# Editing a nanobody against a bacterial PAS domain-containing protein

The target, from a bacterial PAS domain-containing protein: MDHVKKNPDHVDLLEDLTATGTWYLDLRTMTFTEMSEKNYEIYGISKEKPPSYEDFLFNYVFLDDQPYCEQKRLEILQGQGPEKFLLEFRIIKQDTGVVHQQRVLVQRVEDGENNLIGLRGATTDCGPVLKMRSM

The starting binder, a nanobody: QWQLVESGGGLVQAGGSLRLSCTASGFTLINFLVGWYRQTAGNEREWVAWINSNGRTNYADSVKGRFTISRDNAKNTVYLQMNSLKPEDTAVYYCAATNERTSGIIVDEYWGQGTPVTVSS

Computed backbone of the complex, before any changes:
């Protein structure tokens, strides 16, 4: 396990193999200030500027899943529950409009004084969740 | 029972305009994201534009500033206005509707049969 984390080329390969990207949400700015290359592909968004949490929640998250995501954010911020939070929800890829299922693992990030300063996580794209209706 | 039907395709000279329509019957589009896609022979379908149930739009870079997607929920129809057409816009154009209001995991997607567009130089 430790040797995998010491080799960034292994991390890139794992991200490609598993369709998983990593990210960091800065809670002071509510902006995803760190996003691995895979995340831009997963959401179908441009690298020109990092998205805000508002972009994520209201523009990327599937409409009916938005209340679930916000409830989970509140639970995570309140410090209740496990060290790592597993979320499952749908997103709309911004480049195609196709709905995809996500699995997301989220962890709180605290400074040296136990102040909550960020959230970090990994997002796996589980693929389309569409049922094509035949004509 | 249900249908999603594209219309408005045809032959047009470069620099011209066409308006495509995507009309649903047997279900209402009010809660649907509707996308336009295009395909040339031997290639994968290429996304063109979408409009969601809240009226938010997005466009492929290749069509930004030339194409406009809009919806008229009273007519159960989504439009793609295509201006300043180029020969590379030649393709069969498809619409697809994705239900944005569902209690389940599975999201219904409906596809039309396509309408051909030819842009001659």
């Amino acid at each position: 396990m430790d040797h995998v984390k010491k080799n960034p080329d292994h991390v890139d390969l794992l991200e490609d193999l598993t369709a998983t990207g990593t990210w960091y949400l800065d809670l002071r700015t509510m902006t995803f200030t760190e996003m691995s290359e895979k995340n831009y592909e997963i959401y179908g968004i441009s690298k020109e500027k990092p998205p805000s949490y508002e972009d994520f929640l209201f523009n990327y998250v599937f409409l009916d899943d938005q209340p679930y995501c916000e409830q989970k954010r509140l639970e995570i911020l309140q410090g209740q529950g496990p060290e790592k939070f597993l979320l499952e929800f749908r997103i709309i890829k911004q480049d195609t409009g196709v709905v995809h299922q996500q699995r997301v693992l989220v962890q709180r990030v605290e400074d040296g004084e136990n102040n909550l300063i960020g959230l970090r996580g990994a997002t796996t794209d589980c693929g389309p969740v569409l049922k094509m209706r035949s004509m | 029972q249900w249908q999603l039907v594209e219309s408005g395709g045809g032959l047009v000279q470069a620099g011209g305009s066409l308006r495509l329509s995507c009309t649903a019957s047997g279900f209402t589009l009010i809660n649907f994201l509707v996308g336009w896609y295009r395909q040339t022979a031997g290639n994968e379908r290429e996304w063109v534009a979408w409009i969601n149930s809240n009226g938010r739009t997005n466009y492929a870079d290749s069509v930004k500033g030339r194409f406009t997607i809009s919806r008229d929920n009273a007519k159960n129809t989504v439009y793609l206005q295509m201006n300043s057409l180029k020969p590379e816009d030649t393709a069969v154009y498809y619409c697809a509707a994705t239900n944005e209001r569902t209690s389940g995991i599975i999201v219904d997607e409906y596809w039309g049969q396509g309408t051909p567009v030819t842009v001659s130089s």

Residues are numbered sequentially along each chain, not by an antibody scheme. The site spanned three stretches of the target. The nanobody's CDR1, CDR2 and nearby framework met the target's Ile92 to Gly97. Its CDR3 loop crossed the target's Phe62, Leu63 and Asp64 and nearby Arg90, then paired backbone to backbone with the target segment from Val129 to Arg133.

All structures and outcomes here were computed, and none was tested experimentally. Each candidate was built on and compared with the best design so far, called the reference, which at first was the starting nanobody.

## 1. E100Y and I106Y

The CDR3 edits E100Y and I106Y were predicted to be strongly unfavorable for binding. The binder's Glu100 had only grazed target Phe62, Leu63, Asp64 and Ile92, while its Ile106 had rested against target Lys131. The candidate could not be placed reliably, so its new contacts were unknown. Two bulky rings may have crowded the loop, and both were discarded.

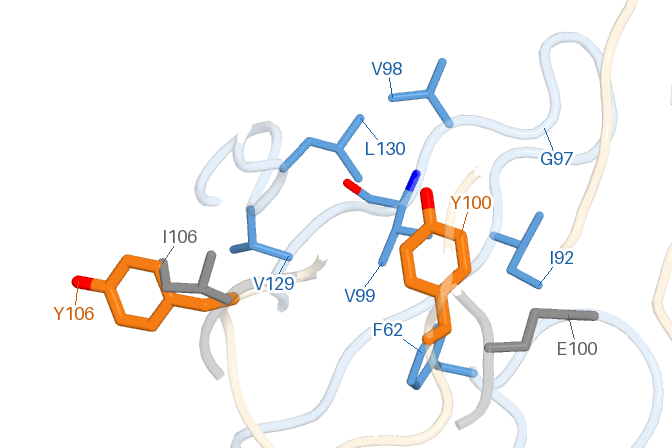
E100Y and I106Y laid onto the reference pose, with old side chains gray, new ones orange and target residues, including Phe62, Ile92 and Val129, blue. These views use one predicted model apiece and draw its polar contacts as dashes; the description keeps to bonds found in a majority of the models.

## 2. W50L and E100H

With W50L and E100H, predicted binding worsened sharply. In CDR2, Trp50 had lain against target Gln94, Thr96 and Gly97 and hydrogen-bonded to the Gln94 backbone. Leucine has neither the broad ring nor its NH donor, and histidine put a ring at the lightly engaged position 100. No dependable pose emerged, and either edit could have been responsible.

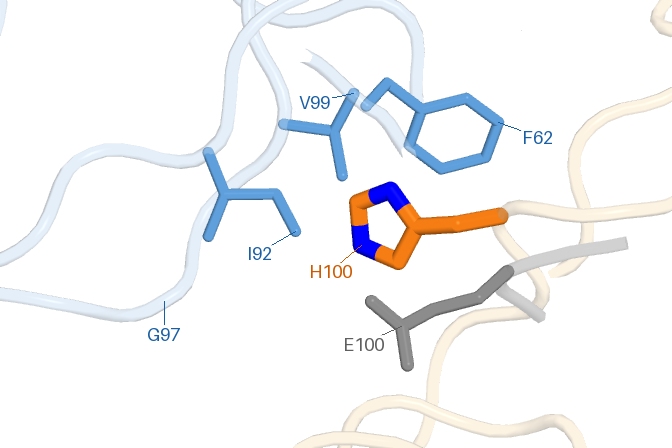
E100H overlaid on the reference pose beside target Phe62, Ile92, Gly97 and Val99.

## 3. V107L

With V107L alone, modelled binding went down steeply. The binder's Val107 had nestled against target Phe62, Val99 and Leu130 while its backbone paired with target Val129 and Lys131. Leucine is also hydrophobic, but it is longer and lacks the beta branching that suits an extended strand. Its placement was uncertain, though the result suggested that shape mattered here as well as hydrophobicity.

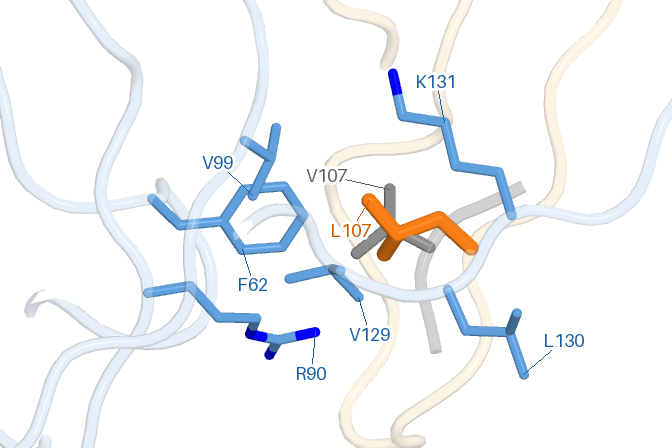
V107L among target Phe62, Val99, Val129, Leu130 and Lys131.

## 4. T102K and V107Y

When T102K and V107Y were put into CDR3, expected affinity fell heavily, and no convincing complex formed. The binder's Thr102 had touched target Phe62, with a hydrogen bond from its backbone to target Asp64. Val107 had met the same ring, so both edits enlarged side chains around one target residue. Crowding was a plausible cause.

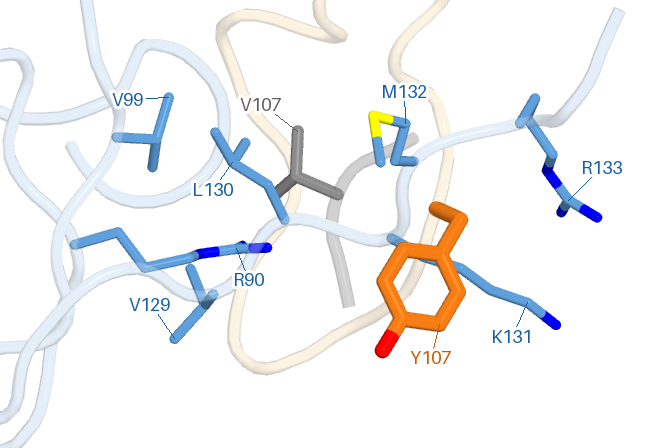
V107Y superimposed on the reference pose near target Arg90, Val99 and Val129 to Arg133.

## 5. T102S

Grafting T102S onto the reference improved its predicted grip on the target. Serine is threonine without the methyl group. The binder's Ser102 kept the contact with target Phe62 and the bond to Asp64, and its backbone gained a hydrogen bond to target Arg90. Trimming the methyl may have let the loop settle more comfortably. This candidate became the reference.

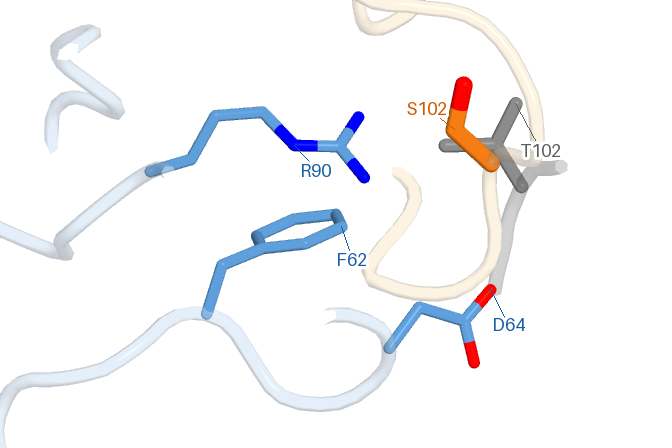
T102S with target Phe62, Asp64 and Arg90.

## 6. E100Y

On its own, E100Y was computed to be highly unfavorable. In the new reference, the binder's Glu100 leaned on target Leu63; with tyrosine, the binding mode was unresolved. That modest contact did not explain so large a loss, although the ring may have disturbed the loop's shape. E100Y could therefore have accounted for the first candidate's result without I106Y.

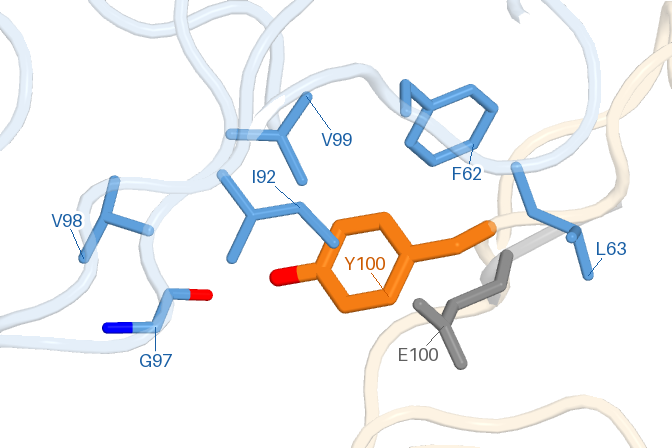
E100Y laid onto the reference pose near target Phe62, Leu63, Ile92 and Val99.

## 7. W50L and S102R

Binding with W50L and S102R worsened greatly in the prediction, leaving no trustworthy pose. The binder again gave up the tryptophan that met target Gln94 and Gly97. It also traded the small serine beside target Phe62 for a long, charged arginine. Any attraction to nearby target Asp64 was evidently too little to rescue the pair.

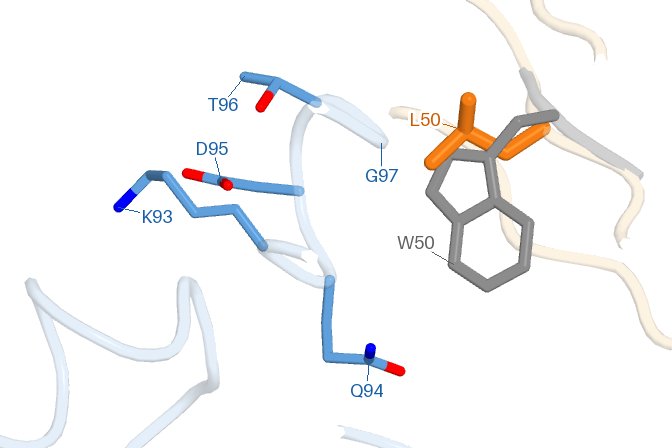
W50L overlaid on the reference pose against target Lys93 to Gly97.

## 8. N58Y

After the CDR2 edit N58Y, predicted binding went far down. The binder's Asn58 had hydrogen-bonded to the backbone of target Gln94. Tyrosine can also form hydrogen bonds, but its hydroxyl sits much farther out, on a rigid ring. A mismatch in reach was a reasonable inference, though the model was too uncertain to show it.

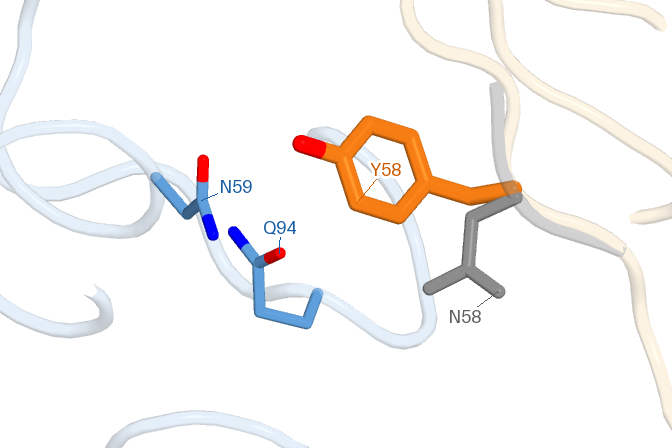
N58Y superimposed on the reference pose with target Asn59 and Gln94.

## 9. T98S and E109D

When T98S and E109D were introduced, modelled affinity fell sharply. The binder's Thr98 had only brushed target Val99 and Leu130. Its Glu109 had pressed against Leu130 and paired with the backbone of target Lys131 and Arg133. Aspartate keeps the charge but is shorter and less suited to strands, which may have weakened that pairing. No clear pose resulted, and neither edit was isolated.

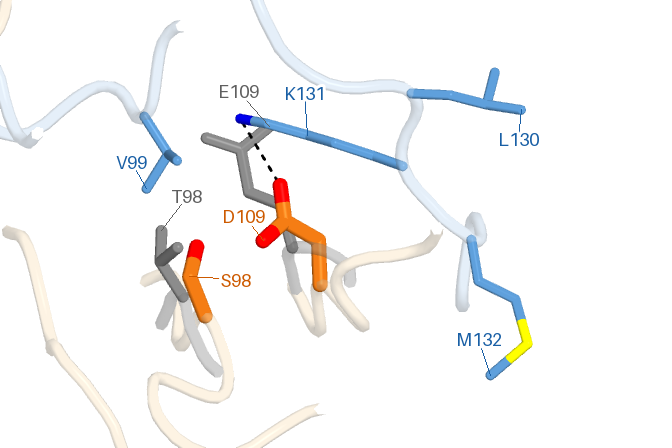
E109D and T98S beside target Val99, Leu130, Lys131 and Met132.

## 10. V107K and E109D

Adding V107K and E109D to the reference greatly loosened its computed grip. Both binder positions had paired with the target's backbone and touched its Leu130. Lysine brought a charge to the spot where valine had met a hydrophobic patch, probably a poor exchange. The new contacts could not be read, however, and aspartate may also have contributed.

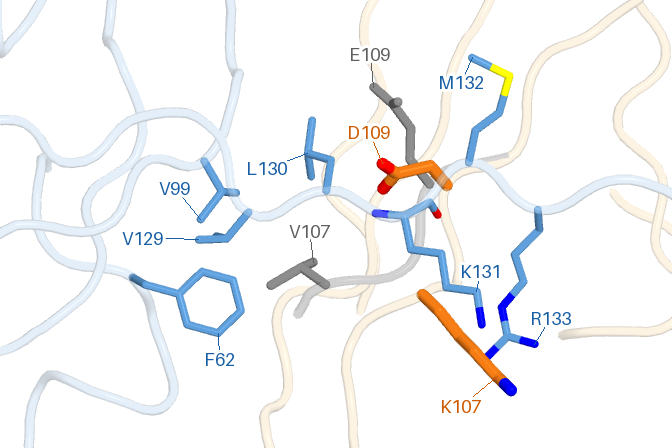
V107K and E109D laid onto the reference pose near target Phe62, Val99 and Val129 to Arg133.

## 11. S102L and D108T

Together, S102L and D108T were predicted to be very unfavorable and gave no reliable complex. The binder's Asp108 had formed a salt bridge with target Arg133, which neutral threonine cannot replace. Leucine added bulk at position 102, as lysine and arginine had. All three enlargements fared badly, but each came with a second edit, so the evidence against them was only suggestive.

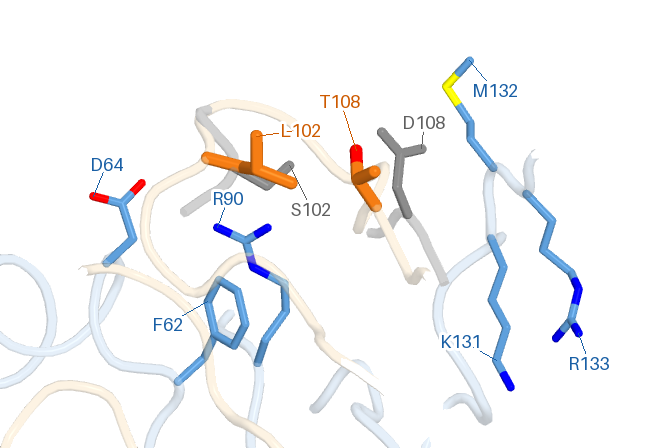
S102L and D108T with target Phe62, Asp64, Arg90 and Arg133.

## 12. I106E and E109L

With I106E and E109L, predicted binding improved. The binder's Leu109 preserved the backbone pairing and the contact with target Leu130, and also reached target Met132, a fitting neighbor for a hydrophobic side chain. Glu106 stayed against target Lys131 but lost the contact isoleucine had made with target Val129. Its negative charge may have suited the lysine, although no salt bridge appeared.

Elsewhere, the binder's Trp47 gained a hydrogen bond to the backbone of target Asp95, its Val107 regained contact with target Val99, and its Arg56 lost a hydrogen bond to target Asn59. Neither edit could be credited alone. Both joined T102S in the new reference.

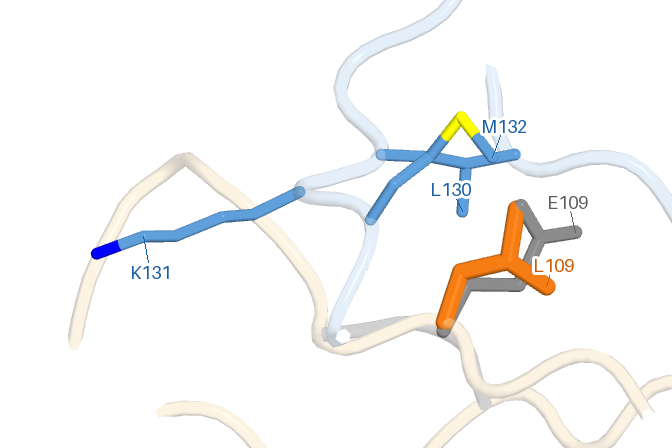
E109L beside target Leu130, Lys131 and Met132.

## 13. R101S

With R101S in CDR3, computed binding dropped steeply. The binder's Arg101 had lain against target Leu63 and formed a salt bridge with target Asp64. Short, neutral serine merely skimmed target Phe62 and Asp64. The losses spread: the binder's Ser102 left Phe62, and its Ile105 lost both a backbone hydrogen bond to target Arg90 and contact with target Val129. The arginine thus seemed to anchor this part of the loop.

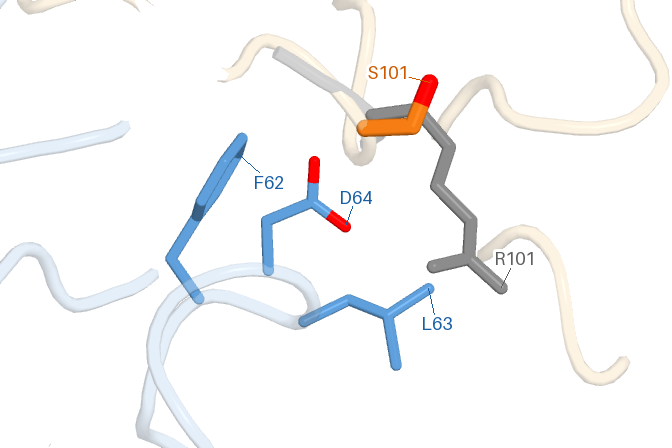
R101S with target Phe62, Leu63 and Asp64.

## 14. R56N and V107P

When R56N and V107P went into the binder, expected affinity fell far below that of the reference. In CDR2, Arg56 had touched target Asn59 and hydrogen-bonded to target Gln94, a span asparagine might not cover. Proline lacks a backbone NH, so it would be expected to disrupt strand pairing at position 107. No credible pose was available to check either idea.

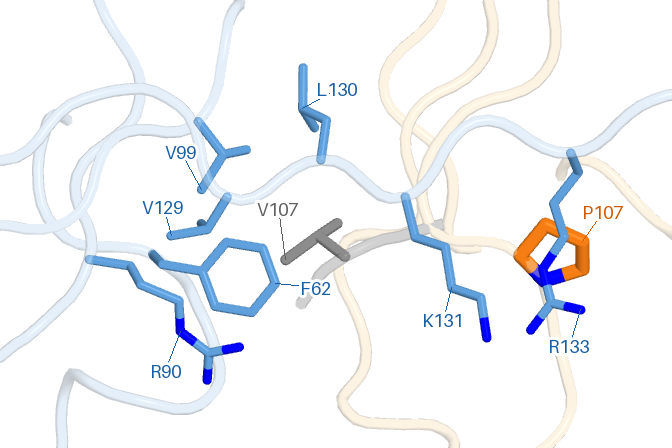
V107P overlaid on the reference pose near target Phe62, Val99 and Val129 to Lys131.

## 15. R56S and E106L

Grafting R56S and E106L onto the reference severely loosened its modelled grip and left its orientation in doubt. Serine probably could not match Arg56's reach to target Asn59 and Gln94, while leucine removed the negative charge beside target Lys131. Earlier references had tolerated hydrophobic isoleucine at 106, so the lost charge alone seemed an incomplete explanation.

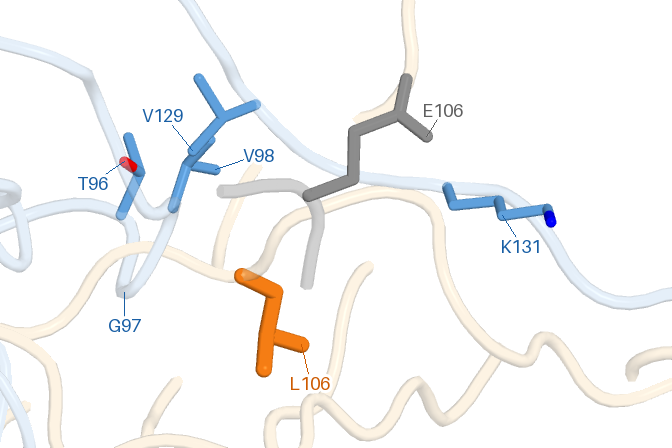
E106L superimposed on the reference pose with target Val98, Val129 and Lys131.

## 16. W50H and V107Q

The pair W50H and V107Q was strongly unfavorable for predicted binding, with no settled pose. In the reference, Trp50 hydrogen-bonded to the backbone of target Gln94 and Asp95 and covered Thr96 and Gly97. Histidine retains a ring NH but offers less surface, and glutamine put a polar group where Val107 had met hydrophobic target residues. Either mismatch could have contributed.

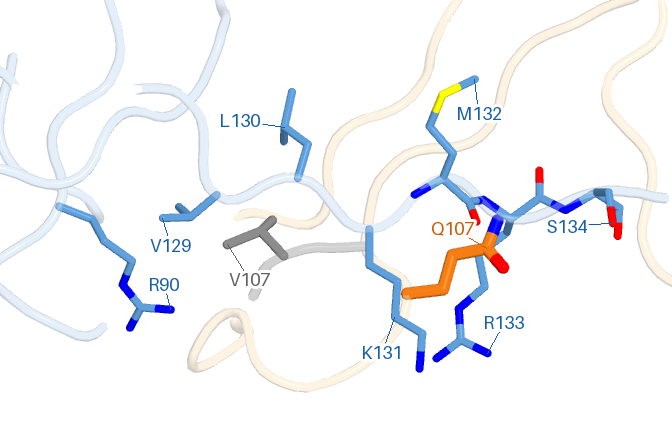
V107Q laid onto the reference pose near target Arg90 and Val129 to Ser134.

## The final design and what the target favored

Candidate 12, carrying T102S, I106E and E109L, was the best overall. It was predicted to bind far better than the start, with moderate confidence in its modelled interface. The bond from its Ser102 to target Arg90, seen in candidate 5, was absent from this model.

The final sequence: QWQLVESGGGLVQAGGSLRLSCTASGFTLINFLVGWYRQTAGNEREWVAWINSNGRTNYADSVKGRFTISRDNAKNTVYLQMNSLKPEDTAVYYCAATNERSSGIEVDLYWGQGTPVTVSS

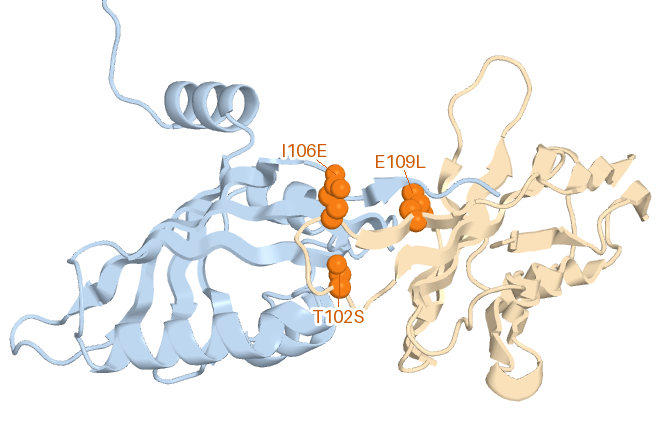
The final complex, with the target pale blue, the binder pale orange and the side chains changed by T102S, I106E and E109L as orange spheres.

The predictions favored a CDR3 that paired with the target's backbone from Val129 to Arg133. Along that stretch, the binder did best with compact valine at 107 against target Phe62, Val99 and Leu130, and with an acidic residue at 106 combined with leucine at 109. Its Asp108 kept a salt bridge to target Arg133. Earlier in the loop, the predictions favored arginine at 101 for target Asp64 and a small serine at 102. In CDR2, the broad Trp50, long Arg56 and short, polar Asn58 held the target's loop around Gln94.

The clearest things to avoid in the binder, each tested alone, were tyrosine at 58 or 100, serine in place of Arg101, and even the mild change to leucine at 107. Replacing Trp50, Arg56 or Asp108, enlarging residue 102 and shortening residue 109 also accompanied large predicted losses, but only in paired edits, so their individual costs remained uncertain.